The target was the UPF0235 protein Ppha_2415 from Pelodictyon phaeoclathratiforme: MIELREKNGSAVFVVKAQPRSSKSRVCGLYNGGLKVNLKAAPVDDAANRECCELFSKLFRIPPSRVHILSGQSSRTKTVMVEGISSKAAALVLEPFG

The starting design was a 63-residue minibinder: SSSSRAEIKARIKILKKMLKTLEELFFEAQKNGGDKEEKSAIAKAFAAAFRYMQDLKDILEKN

Co-folded model of the target and the binder:
């Protein structure tokens, strides 16, 4: 099960980005976080936008409601999905695990 | 239309109750070491209903 934290009613979790992929997608659980494929390099703003759009679609929230709290230039990113509880996020993400 | 809007609100209310129940069932099963296939099925049902509810909310907010 993905390790989730909650900050002011918003779920927070770790994403492990695999760069240079042919498409952007959630792959599954990896070491307590969520492994994702991104087309862009993880150091780029494009990768962060790509990551936010991925979870925007998954949770059906605007991309502006998905925040990269840390790791903007790292393969390991801390992601917050605004207004989605940690329990709700856990269940939405569970089918990937 | 206003009848369509009321229908959407009614569906959201039902979905919220369903989502609450599915959440409770999942975490109760997890706490008791429940069957992995059952937990997975509950989570899939939750995710589908959750996304449907979010889509309905988006329609409601844009109209």

Two binder helices lay across a largely hydrophobic patch of the target, formed by Ala88, Leu91 and Val92 with neighboring Phe59 and Ile84. Around it sat the target's Met1, Pro95 and the charged Arg60, Lys87 and Glu94. Every structure and effect described here was computed from a predicted interface, not measured. Each trial mutated the best binder so far, called the reference, which at first was the starting design.

The first trial put arginine in place of Phe27 on the first helix, and predicted binding stayed about level. The phenylalanine had rested against the target's Met1, Lys87 and Leu91. Arginine gave up that packing and brought its positive charge close to that of Lys87. Meanwhile, the binder's Glu23 and Ala43 gained contacts with the target's Leu91 and Pro95, respectively, which may have compensated. The mutation was not kept.

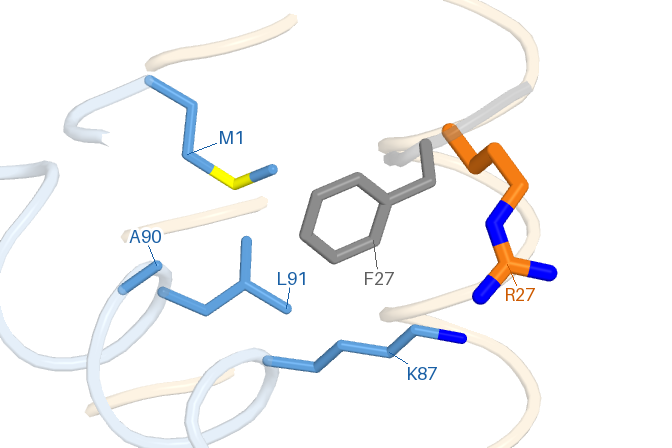
Arginine (orange) in place of Phe27 (gray), with the target's Met1, Lys87, Ala90 and Leu91 in blue. Here and below, any dashes link polar atoms that lie close in one sampled model; the text counts only contacts that most of the models share.

With leucine in place of Glu23, the binder was predicted to grip the target far worse. This first-helix glutamate had lain against the target's Lys87, and the variant could not be placed on the target with confidence. A negative side chain plausibly suits that lysine better than a hydrocarbon does, although the reference showed no salt bridge between them. Glu23 stayed.

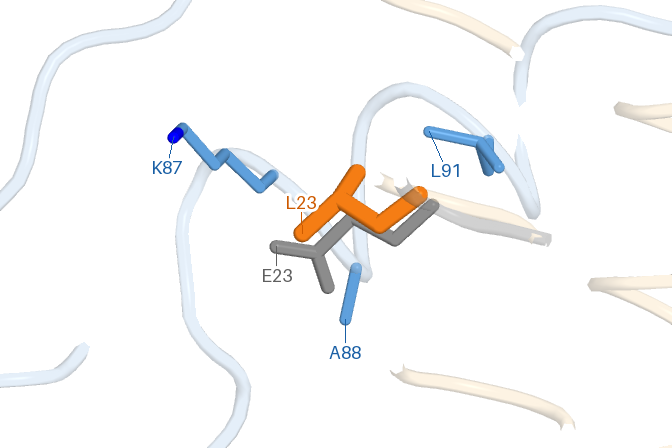
Leucine in place of Glu23, overlaid on the reference pose near the target's Lys87, Ala88 and Leu91.

Relative to the reference, methionine in place of Phe46 seemed to strongly disfavor complex formation in the model. From the second helix, the phenylalanine had covered the target's Ala88, Leu91 and Val92. Methionine is also hydrophobic, yet no reliable binding arrangement emerged, suggesting that a slim, flexible chain could not stand in for a broad, rigid ring. The reference was unchanged.

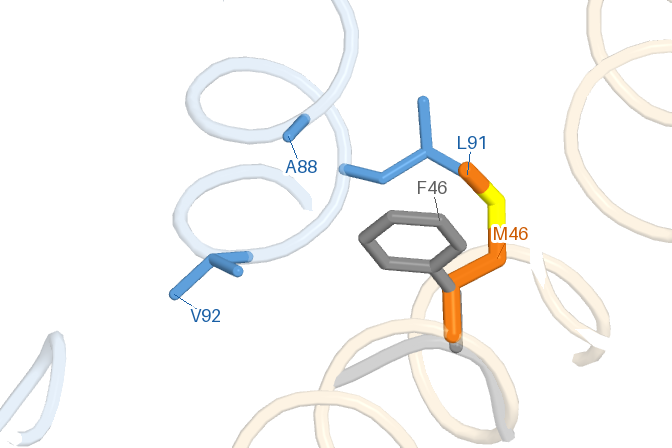
Methionine in place of Phe46, superimposed on the reference pose beside the target's Ala88, Leu91 and Val92.

The variant with glycine in place of Gln30 was predicted to bind worse and was set aside. Glutamine, late in the first helix, had touched the target's Met1. Glycine made no lasting contact, and the binder's Lys44 also lost touch with the target's Pro95. Because glycine tends to loosen helices, the cost may have come from a less steady backbone.

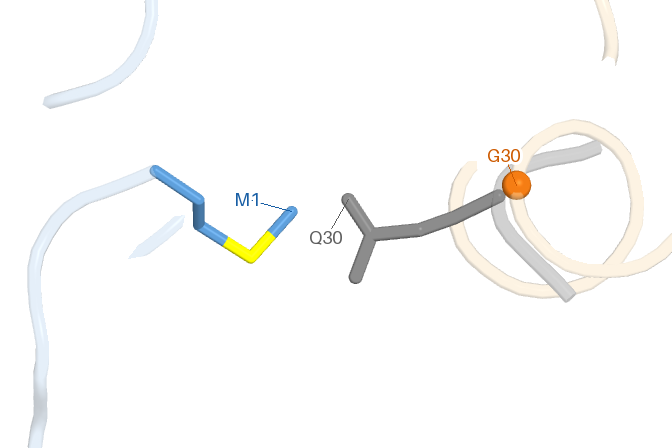
Glycine in place of Gln30, next to the target's Met1.

For aspartate in place of Phe46, the model expected binding to fall sharply. Where the ring had met the target's Ala88, Leu91 and Val92, there was now no trustworthy complex to inspect. Burying a short, charged side chain against those residues would probably strip it of water while offering no polar partner in return. Phe46 was retained.

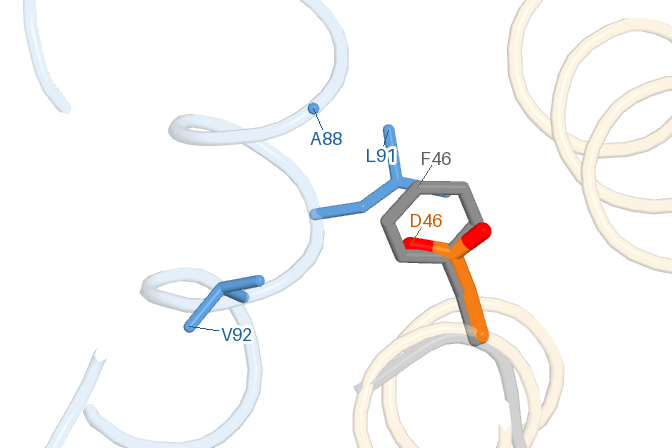
Aspartate in place of Phe46, laid onto the reference pose by the target's Ala88, Leu91 and Val92.

The binder bearing tyrosines in place of both Phe27 and Phe50 was predicted to engage the target far less tightly than the reference. Tyr27 preserved the old packing and added a hydrogen bond to the backbone of the target's Lys87. On the second helix, Tyr50 still met the target's Phe59 and Val92 and bonded to the Phe59 backbone, but lost Ile84. Burying the hydroxyls may have cost more than the new bonds repaid, though neither mutation could be blamed alone. Both were dropped.

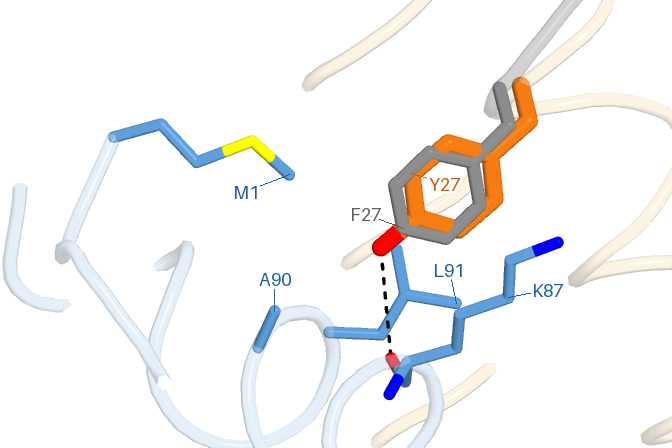
Tyrosine in place of Phe27, with the target's Met1, Lys87, Ala90 and Leu91.

Introducing tryptophan in place of Phe46 gave looser predicted binding. The larger ring still reached the target's Ala88, Leu91 and Val92, and the binder's Glu61 gained a salt bridge to the target's Arg65. However, the binder's Gln30, Lys44 and Phe50 lost their respective contacts with the target's Met1, Pro95 and Phe59. The extra bulk may have shifted the binder's seating, and the reference stood.

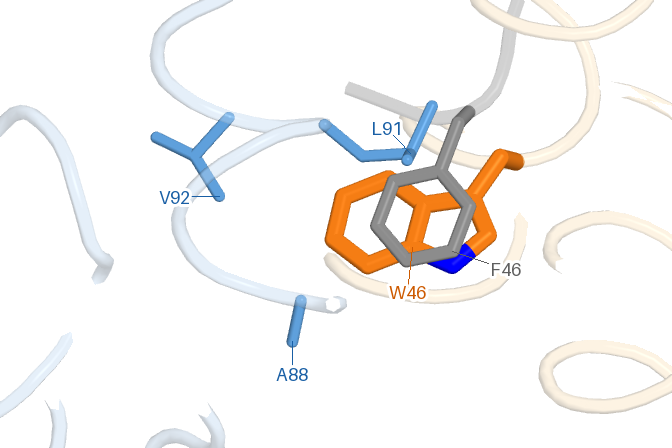
Tryptophan in place of Phe46, against the target's Ala88, Leu91 and Val92.

With lysine in place of Phe46 and phenylalanine in place of Gln54, the modelled grip was far worse, and the pair was discarded. No convincing complex formed. Lysine brought charge to a position facing the target's hydrophobic patch, while phenylalanine replaced a polar second-helix neighbor of the target's Arg60. Given the earlier trials, losing Phe46 could have been enough, so the effect of Phe54 remained unknown.

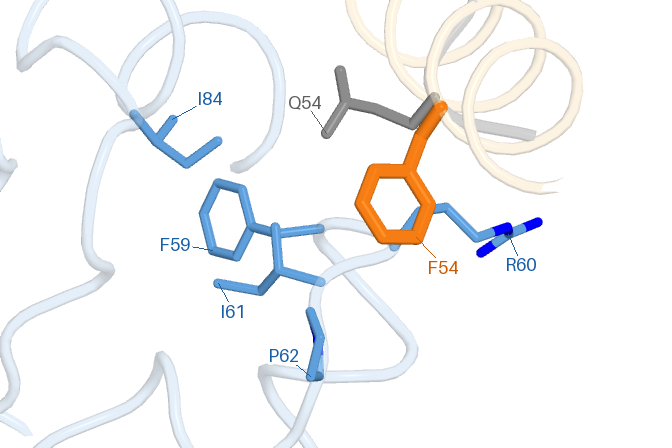
Phenylalanine in place of Gln54, overlaid on the reference pose near the target's Phe59, Arg60, Ile61, Pro62 and Ile84.

Leucine in place of Phe27, together with glutamate in place of Asp55, was predicted to disfavor complex formation. Leucine only grazed the target's Met1. On the second helix, Asp55 had formed a salt bridge with the target's Arg60, which the longer glutamate hardly touched, hinting that geometry mattered as well as charge. New contacts, including a salt bridge from the binder's Glu23 to the target's Lys87, did not make up the difference. The two effects could not be separated, and neither mutation was kept.

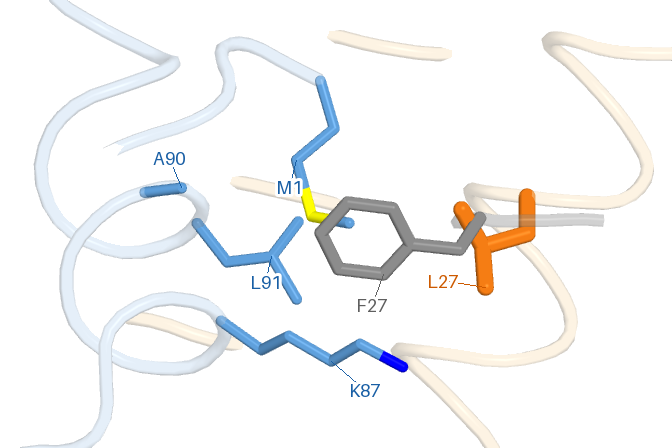
Leucine in place of Phe27, beside the target's Met1, Lys87, Ala90 and Leu91.

The variant with methionine in place of Phe50 and asparagine in place of Asp55 bound far worse in the prediction, which found no dependable placement for it. It lacked both the ring that had met the target's Phe59, Ile84 and Val92 and the charge that had paired with the target's Arg60. Either loss might have been responsible, and the reference stayed as it was.

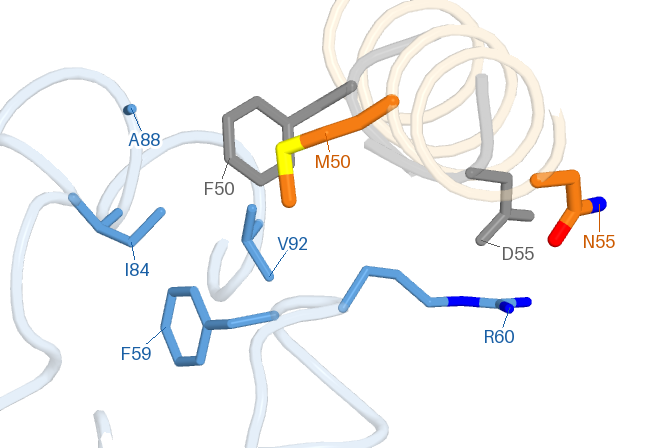
Methionine in place of Phe50 and asparagine in place of Asp55, with the target's Phe59, Arg60, Ile84, Ala88 and Val92.

For arginine in place of Ser40, the model expected binding to rise. The serine, early in the second helix, had made no consistent contact. Arginine lay against the target's Pro95 and hydrogen-bonded to the backbone of Pro95 and Gly97, while the binder's Ala43 also reached that proline. A long side chain tipped with hydrogen-bond donors seems well suited to the backbone oxygens at the end of the target chain. This variant became the reference.

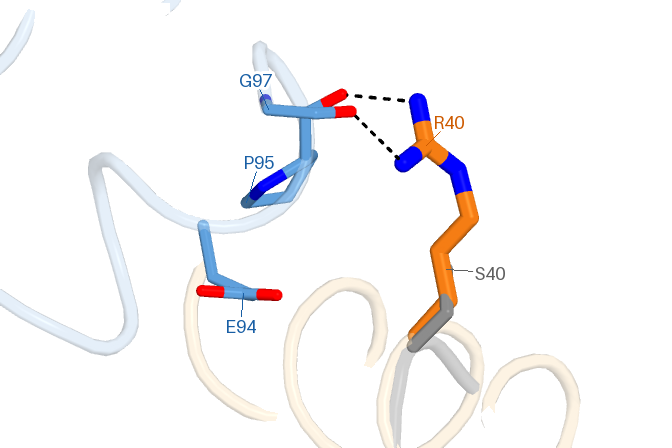
Arginine in place of Ser40, near the target's Glu94, Pro95 and Gly97.

The binder bearing asparagine in place of Arg51 was computed to engage the target far less tightly than the new reference. From the middle of the second helix, Arg51 had hydrogen-bonded to the backbone of the target's Leu58 and lain along the target's Arg60 despite their like charges. Asparagine kept the Arg60 contact but lost the bond, and the binder's Arg40 lost its hold too. Reaching that backbone apparently mattered more than relieving repulsion, and Arg51 stayed.

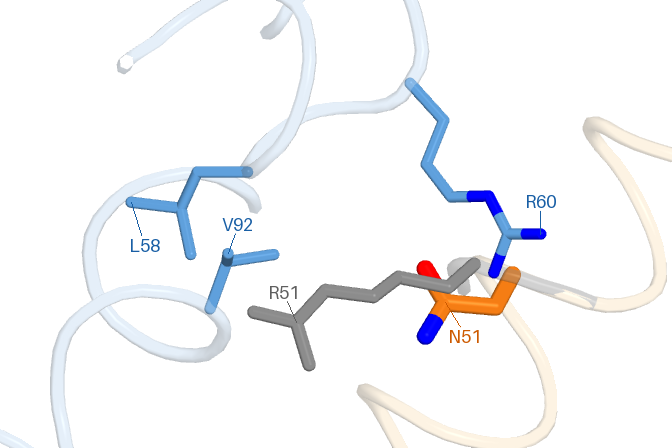
Asparagine in place of Arg51, with the target's Leu58, Arg60 and Val92.

Introducing arginine in place of Gln30 left predicted binding about steady, and the reference did not change. Arginine merely brushed the target's Met1, where glutamine had made fuller contact. Taken with the glycine result, this suggested that a helix-friendly residue mattered more here than close packing against Met1.

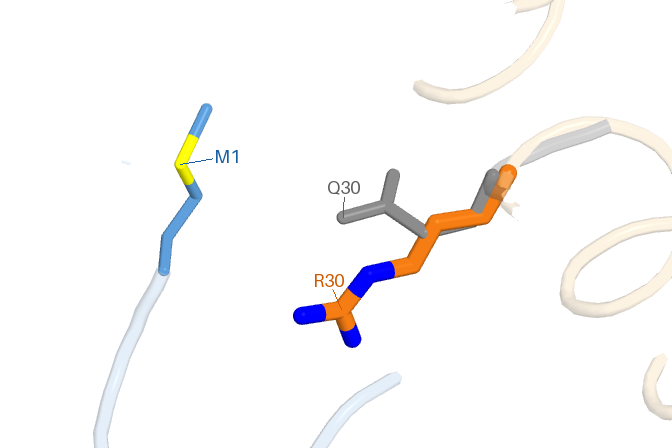
Arginine in place of Gln30, beside the target's Met1.

With valine in place of Phe26 and tryptophan in place of Arg51, the binder was expected to grip far worse. On the first helix, valine retained the ring's contacts with the target's Met1 and Leu91 but not Glu94, and the neighboring binder residue Phe27 came away from the target's Lys87 and Leu91. Tryptophan preserved the bond to the target's Leu58 backbone. The lost packing suggested a loosened first helix, but tryptophan could also have contributed. Neither was carried forward.

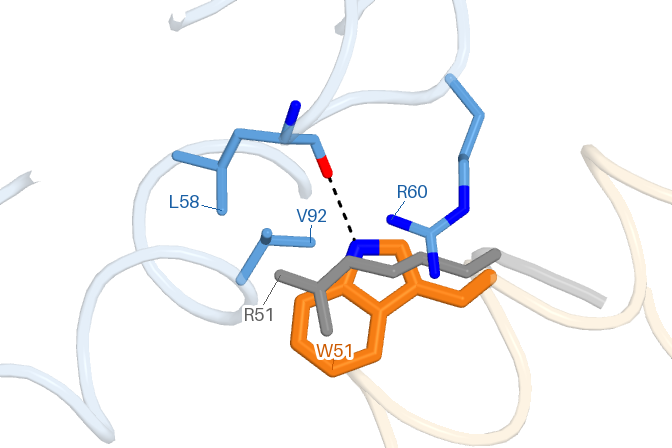
Tryptophan in place of Arg51, near the target's Leu58, Arg60 and Val92.

Relative to the reference, asparagine in place of Gln54 plus leucine in place of Asp58 was predicted to favor complex formation. Asn54 stayed against the target's Arg60 and added a hydrogen bond to the backbone of its Phe59. Farther along the second helix, the binder's new Leu58 met the target's Pro62, where aspartate had had no stable partner. The binder's Glu61 also formed a salt bridge with the target's Arg65, although Phe50 of the binder lost the target's Phe59. Either mutation might have improved the fit, and both entered the reference alongside Arg40.

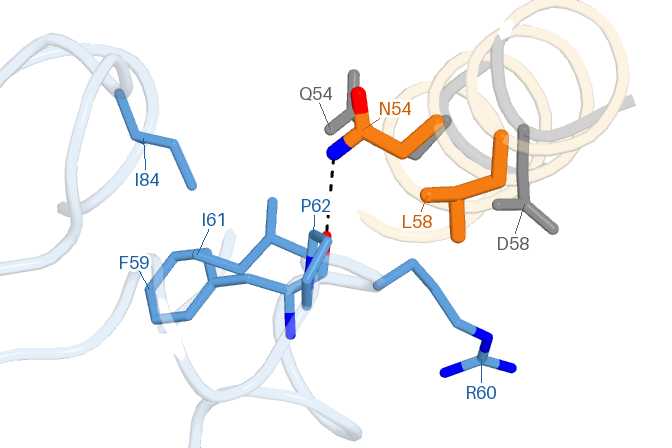
Asparagine in place of Gln54 and leucine in place of Asp58, with the target's Phe59, Arg60, Ile61, Pro62 and Ile84.

The variant with methionine in place of Phe26 and phenylalanine in place of Lys44 was predicted to bind far worse and was not kept. Of the target's Met1, Leu91 and Glu94, methionine held only Leu91, while Phe44 on the second helix lost lysine's contact with the target's Pro95. The binder's Phe27 again slipped off the target's Lys87 and Leu91. Phe26 may help seat its neighbor, though it was never mutated alone.

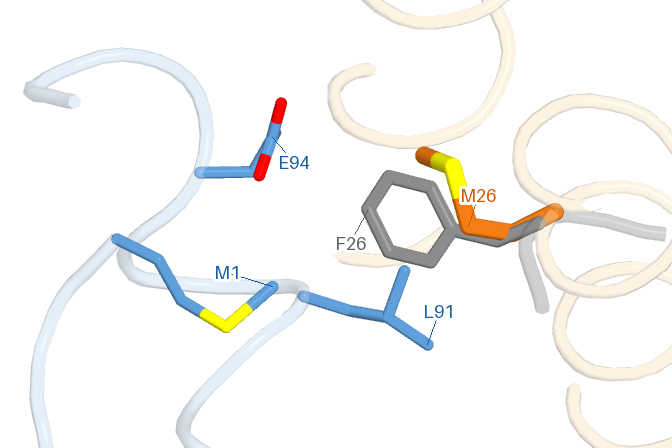
Methionine in place of Phe26, beside the target's Met1, Leu91 and Glu94.

For tyrosine in place of Phe27 combined with aspartate in place of Arg51, the model expected binding to fall steeply. It settled on no credible complex, so new contacts could not be read. Aspartate might seem a natural partner for the target's Arg60, but like asparagine it was probably too short to reach the target's Leu58 backbone. Tyrosine, replacing a ring that lay on the target's Lys87 and Leu91, may have added to the cost. Both were dropped.

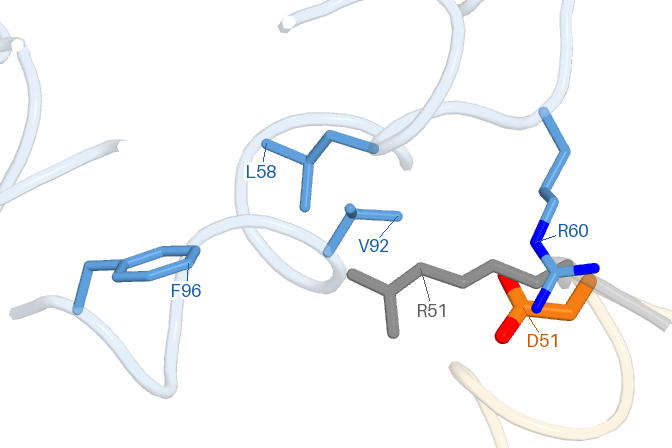
Aspartate in place of Arg51, with the target's Leu58, Arg60, Val92 and Phe96.

The binder bearing alanine in place of its own Leu58 was predicted to engage the target about as tightly as the reference, which was retained. Alanine gave up the contact with the target's Pro62 at little apparent cost. The earlier gain therefore probably owed more to Asn54, or to removing Asp58, than to leucine's packing.

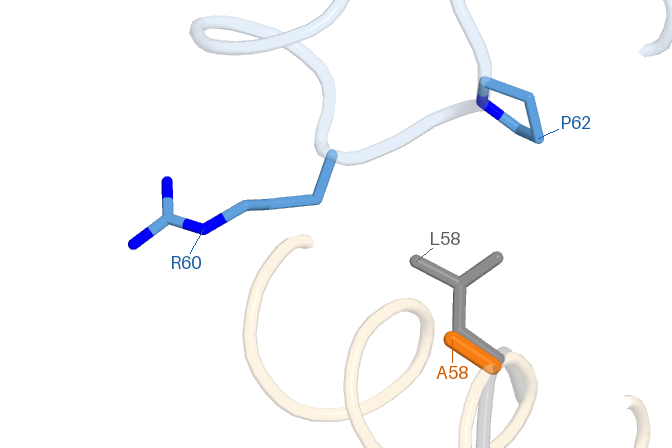
Alanine in place of the binder's Leu58, near the target's Arg60 and Pro62.

The best design overall carried arginine in place of Ser40, asparagine in place of Gln54 and leucine in place of Asp58. Its interface was confidently modelled, and it was predicted to bind better than the starting design.

Its sequence was: SSSSRAEIKARIKILKKMLKTLEELFFEAQKNGGDKEEKRAIAKAFAAAFRYMNDLKLILEKN

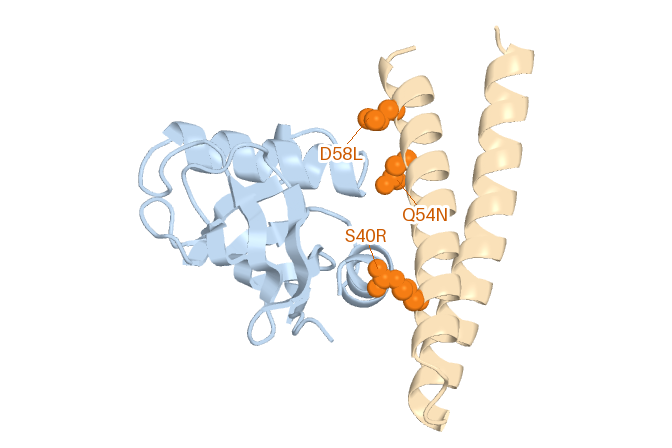
The final complex, with the target in pale blue, the binder in pale orange and the mutated Arg40, Asn54 and Leu58 as orange spheres.

Against this target, the predictions favored a binder with an aromatic center. The clearest requirement was phenylalanine at position 46, over the target's Ala88, Leu91 and Val92, where flexible, charged and bulkier replacements all fared worse. The binder's Phe26 and Phe50 also looked worth keeping, though that evidence came only from paired mutations.

Around that center, the predictions favored polar side chains able to reach the target's backbone: Arg40 to the target's Pro95, Arg51 to its Leu58 and probably Asn54 to its Phe59. They also favored keeping Glu23 beside the target's Lys87 and, less certainly, Asp55 beside its Arg60. Binder positions 27 and 30 tolerated arginine, and position 58 tolerated alanine. The changes to avoid were replacing Phe46, shortening Arg51, putting leucine at 23 or glycine at 30, and adding hydroxyls to Phe27 and Phe50 together.